Scientist: The target is large ribosomal subunit protein uL29 from Chloroflexota: MKAHDVWEMTPEEIQNRLDDAHAEFFNLRFQFSTGQMRNSARLGQMRREIARLNTILRAKQLQQTQRQGTE

The starting nanobody, numbered sequentially, is: QVKLEESGGGSVQTGGSLRLTCAASGRTFDDYAMGWFRQAPGKEREFVSGIRYFSDTTGYADSVKGRFTISRDNAKNTVDLQMNSLKPEDTAIYYCAAALYFGAIKRPSSVKYWGQGTQVTVSS

Colleague: All structures and binding effects here come from prediction, not measurement.

Scientist: If built, would a variant with D31N in CDR1, plus R52K and F54Y in CDR2, beat the starting binder?

Colleague: Probably not; it is predicted to fall short. The binder's D31 originally contacts target M1 and R17, its R52 target D20 and E24, and its F54 target R42, Q45 and M46. The variant cannot be placed reliably, leaving the cause unclear.

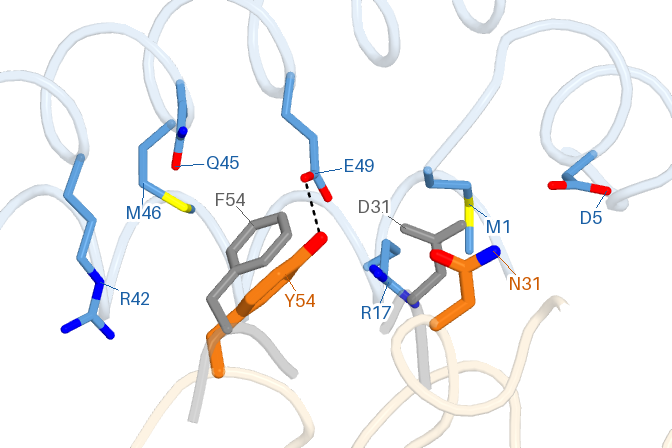
F54Y and D31N near target M1, R17 and M46, with old side chains gray, new ones orange and target residues blue. Only one of the repeated predictions is pictured each time, with dashes for its possible hydrogen bonds; a bond that most other predictions lack is treated as absent in the text.

Scientist: Tell me plainly whether F54Y with neighbouring S55H helps or harms binding.

Colleague: It harms predicted binding. Y54 packs against target E24, R42 and M46, but H55 finds no lasting partner, and the binder loses other contacts with target D20 and E24.

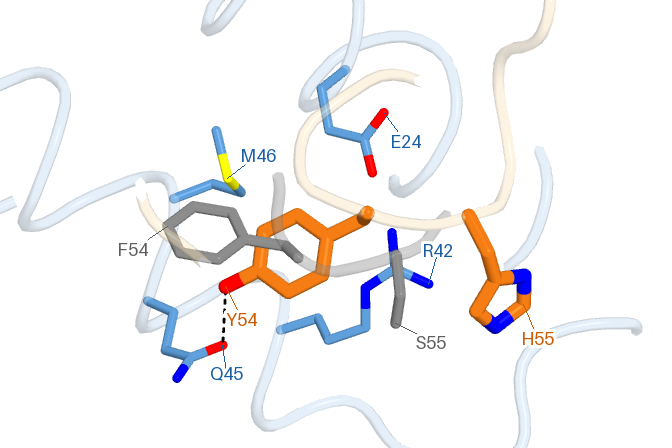
F54Y and S55H near target E24, R42 and M46.

Scientist: Does binding survive R52Y, F54I and, in CDR3, G103H intact?

Colleague: No, modelled binding weakens. H103 adds contacts with target N16 and D20, but Y52 and I54 lose hydrogen bonds to target D20 and R42 respectively, which may outweigh that.

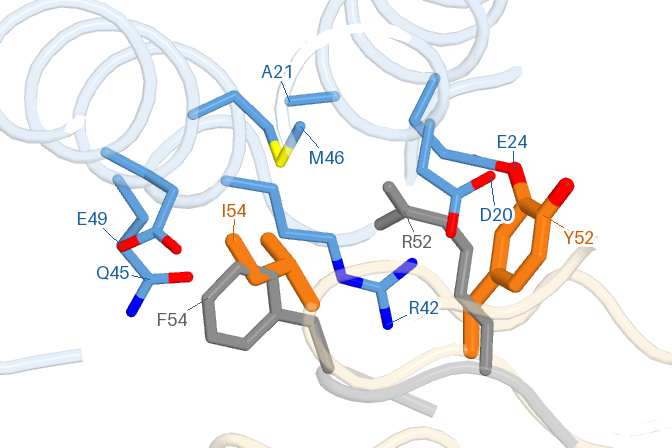
F54I and R52Y near target D20, E24 and M46.

Scientist: Would you keep or drop F54Y paired with F102W in CDR3?

Colleague: Keep it; predicted binding improves, making this the best design so far. Tyrosine adds a hydroxyl, and Y54 now hydrogen-bonds to target R17 and M1's backbone. W102 retains its backbone bond to target D20, and binder Y53 gains a bond there. F54Y lost in other combinations, so the credit belongs to the pair.

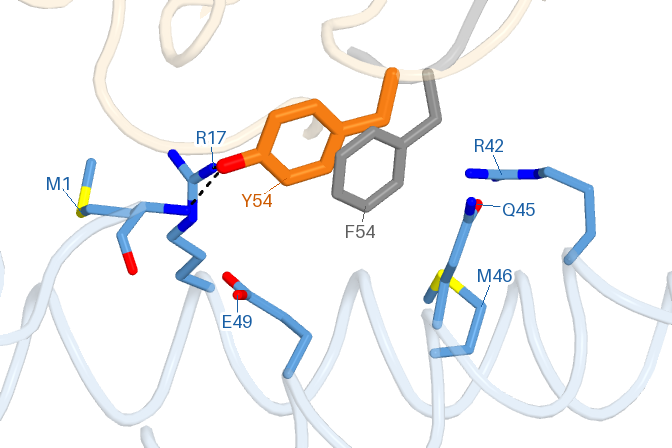
F54Y near target M1, R17 and E49.

Scientist: Would adding R27L in CDR1 and Y53L in CDR2 beat that?

Colleague: Probably not; expect weaker binding. Leucine can neither replace R27's salt bridges with target D5 and E8 nor Y53's hydrogen bond to target D20. The binder also shifts position.

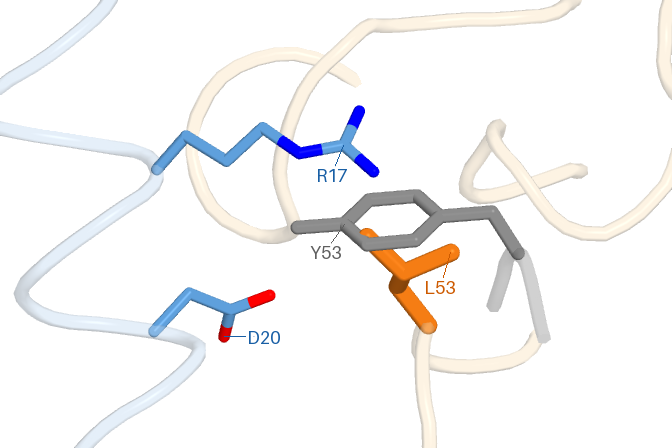
Y53L near target R17 and D20.

Scientist: Do T57S in CDR2, with G103L and I105L in CDR3, help or harm?

Colleague: They help in the prediction, and all carry forward. Positions 57 and 105 have no stable target contact before or after, and 103 goes from grazing target D20 to grazing N16. The benefit may be indirect: binder Y53 now packs against target D20, and Y54 against D20 and A21, although other contacts disappear.

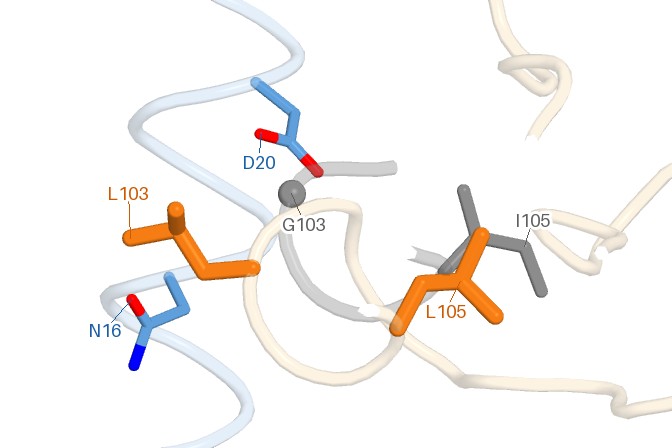
G103L and I105L near target N16 and D20.

Scientist: Does binding survive D31N, Y54I and, in CDR3, Y101L?

Colleague: No, predicted binding weakens greatly. N31 turns a like-charge encounter with target D5 into a hydrogen bond. But I54 loses the tyrosine's bonds to target R17, E49 and R42, L101 leaves target E13, and the pose moves. Those losses plausibly dominate.

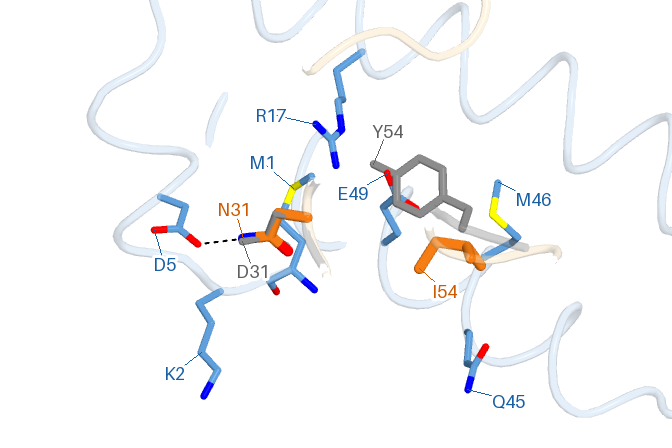
Y54I and D31N near target D5, R17 and E49, with the old binder laid onto the new pose.

Scientist: Keep or drop T28S in CDR1, S55H, and S110A in CDR3?

Colleague: Keep them; computed binding improves, giving a new best design so far. S28 gains a hydrogen bond to target D5. H55 packs against and hydrogen-bonds to target E24, which serine only brushed. Both offer donors to acidic side chains, while position 110 stays uninvolved. H55 found no partner earlier, so its surroundings seem to matter.

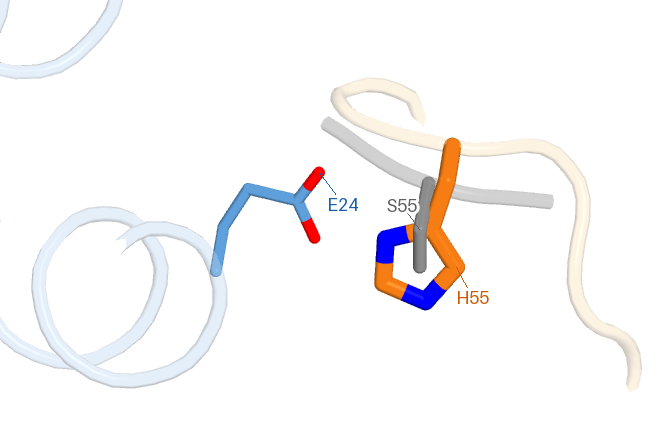
S55H near target E24.

Scientist: Would D31Q, Y101H and L103Y together do better?

Colleague: Probably not; they are predicted to fall far short. They replace residues contacting target M1, R17, E13 and N16, but no dependable pose emerges to explain the drop.

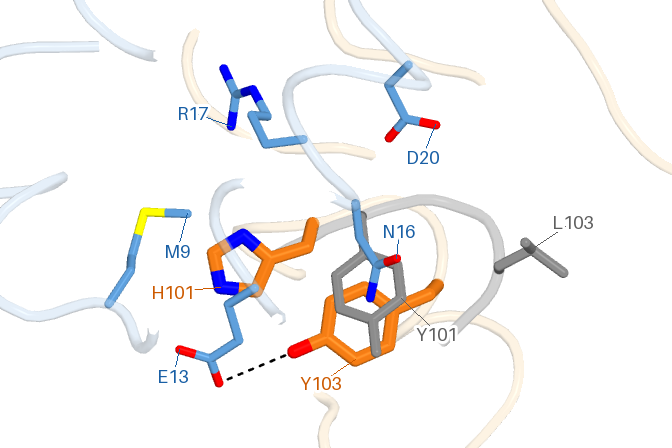
Y101H and L103Y near target E13, N16 and D20.

Scientist: Plainly, does this round's S28T, R52G and Y54F help or harm?

Colleague: It harms modelled binding. F54 keeps the ring's packing but loses the bonds to target R17 and E49, suggesting the hydroxyl matters. T28 also loses its bond to target D5. R52 had no steady contact left to lose.

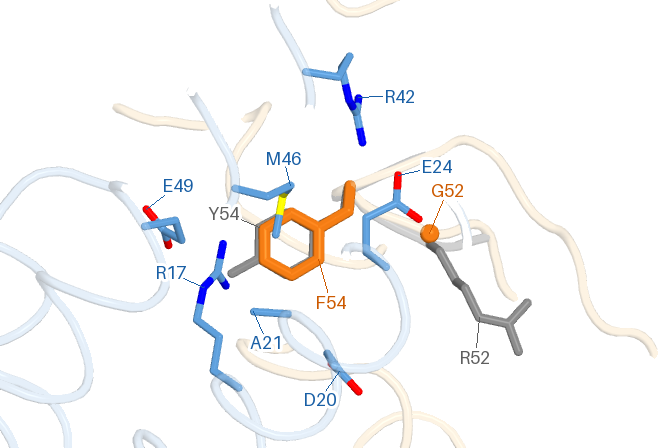
Y54F and R52G near target R17, E24 and E49.

Scientist: Does binding survive R27L with L100F in CDR3?

Colleague: No, it is expected to weaken. F100 keeps leucine's contacts with target M9, E13 and R17 and adds M1. L27 forfeits a hydrogen bond to target H4 and the salt bridge with D5, the likelier cost.

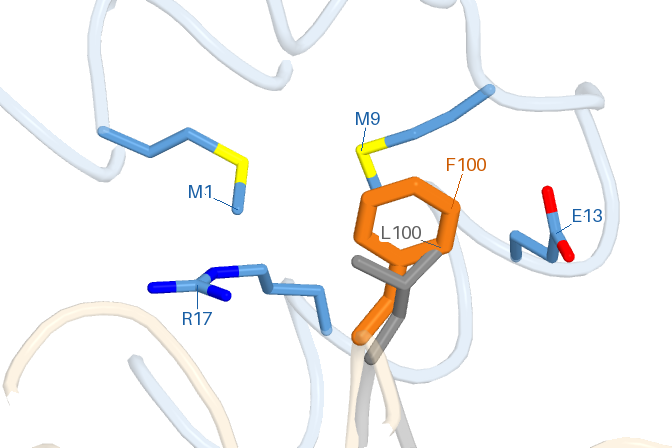
L100F near target M1, M9 and E13.

Scientist: Would you keep Y54P with L100V?

Colleague: Drop it; predicted binding suffers badly. V100 preserves leucine's contacts, but P54 loses all of tyrosine's, and the binder shifts. Proline lacks the reach and hydroxyl, and may distort the loop.

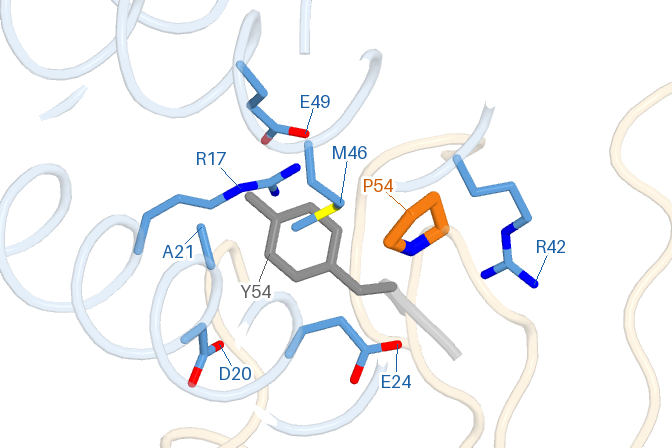
Y54P near target R17, M46 and E49.

Scientist: Would Y54F, Y101I and L103F beat the best design so far?

Colleague: Probably not; modelled binding is far worse. The swaps remove the hydroxyl bonding to target R17 and E49 and the ring resting on target E13 and N16. With the pose uncertain, I can't apportion blame.

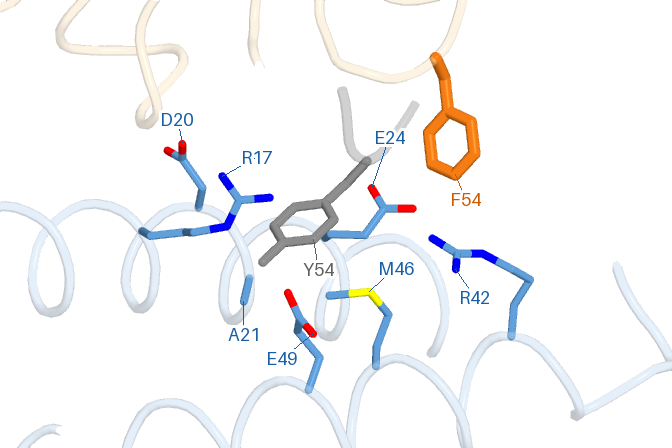
Y54F near target R17 and E49, with the variant laid onto the earlier design's pose.

Scientist: Do H55S, L103A and, in CDR3, K112A help or harm?

Colleague: They harm predicted binding. S55 loses histidine's hold on target E24, A103 no longer grazes target N16, and A112 loses a salt bridge with target E13. Giving up partners for those acidic residues probably costs most.

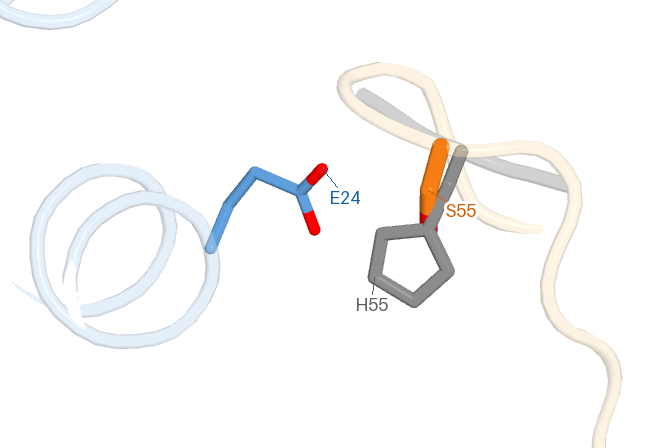
H55S near target E24.

Scientist: Does binding survive Y53N, Y54F and K112R?

Colleague: No, computed binding falls sharply. R112 keeps the salt bridge with target E13. However, the smaller N53 only skims target R17 and D20, and F54 again lacks the hydroxyl's bonds. New contacts elsewhere apparently don't compensate.

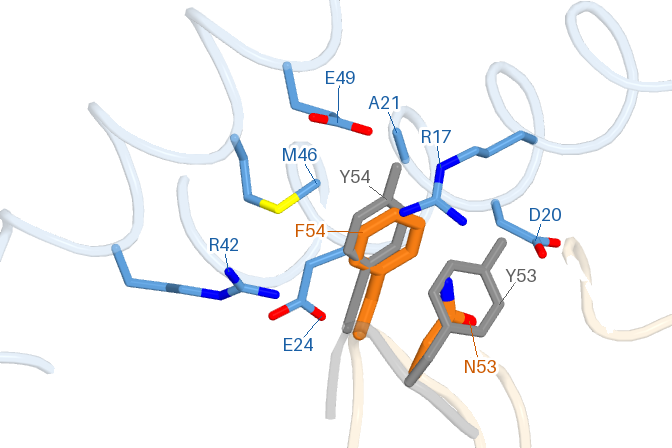
Y54F and Y53N near target R17, D20 and E49.

Scientist: Keep or drop D31Y, Y53L and L100A?

Colleague: Drop them; predicted binding suffers greatly. Y31 spreads across target K2, D5, V6, M9, R17 and E49, and A100 keeps leucine's partners with a smaller side chain. L53 loses target D20, which may contribute, but the contacts don't explain so large a fall.

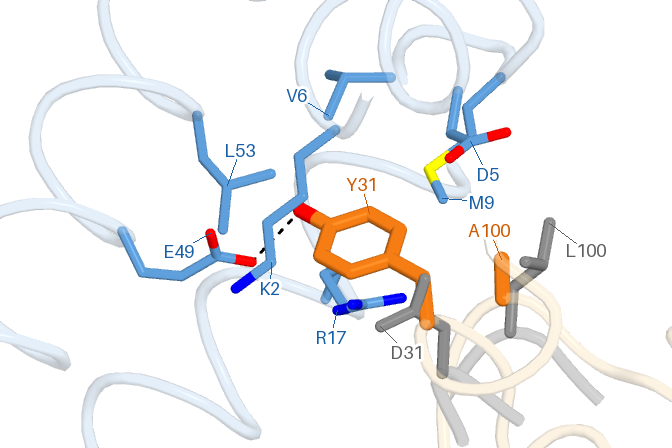
D31Y and L100A near target D5, M9 and R17.

Scientist: Which design is best overall?

Colleague: The one combining T28S, F54Y, S55H, T57S, F102W, G103L, I105L and S110A. It has a confidently modelled interface and far better predicted binding than the start: QVKLEESGGGSVQTGGSLRLTCAASGRSFDDYAMGWFRQAPGKEREFVSGIRYYHDSTGYADSVKGRFTISRDNAKNTVDLQMNSLKPEDTAIYYCAAALYWLALKRPSAVKYWGQGTQVTVSS

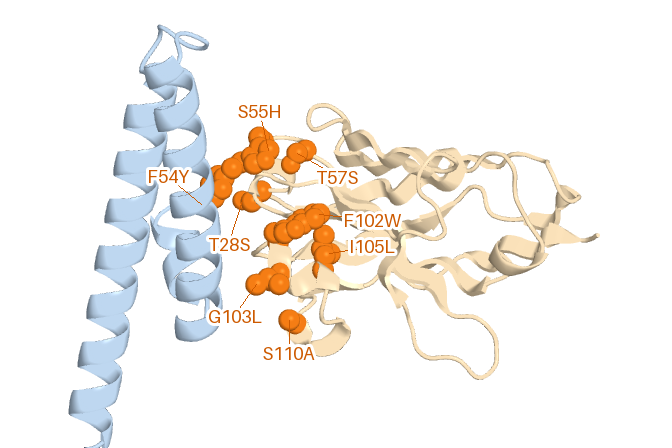
The final complex, with the target pale blue, the binder pale orange and changed side chains as orange spheres.

Scientist: What does this target want from a binder?

Colleague: The predictions favor tyrosine at binder position 54, its ring packed against the target's helices and its hydroxyl bonding to target R17 and E49. They also favor positive charges or hydrogen-bond donors facing the target's acids: binder R27 and S28 at D5, K112 at E13, Y53 at D20 and H55 at E24. In CDR3, binder L100 and Y101 pack over target M9, E13 and N16, while W102's backbone holds target D20.

Avoid stripping the charges at binder 27 and 112 or replacing the tyrosines at 53, 54 and 101. Relieving the like charge between binder D31 and target D5 never yields a predicted gain in these combinations. Every swap comes with others, so each single-position preference remains an inference.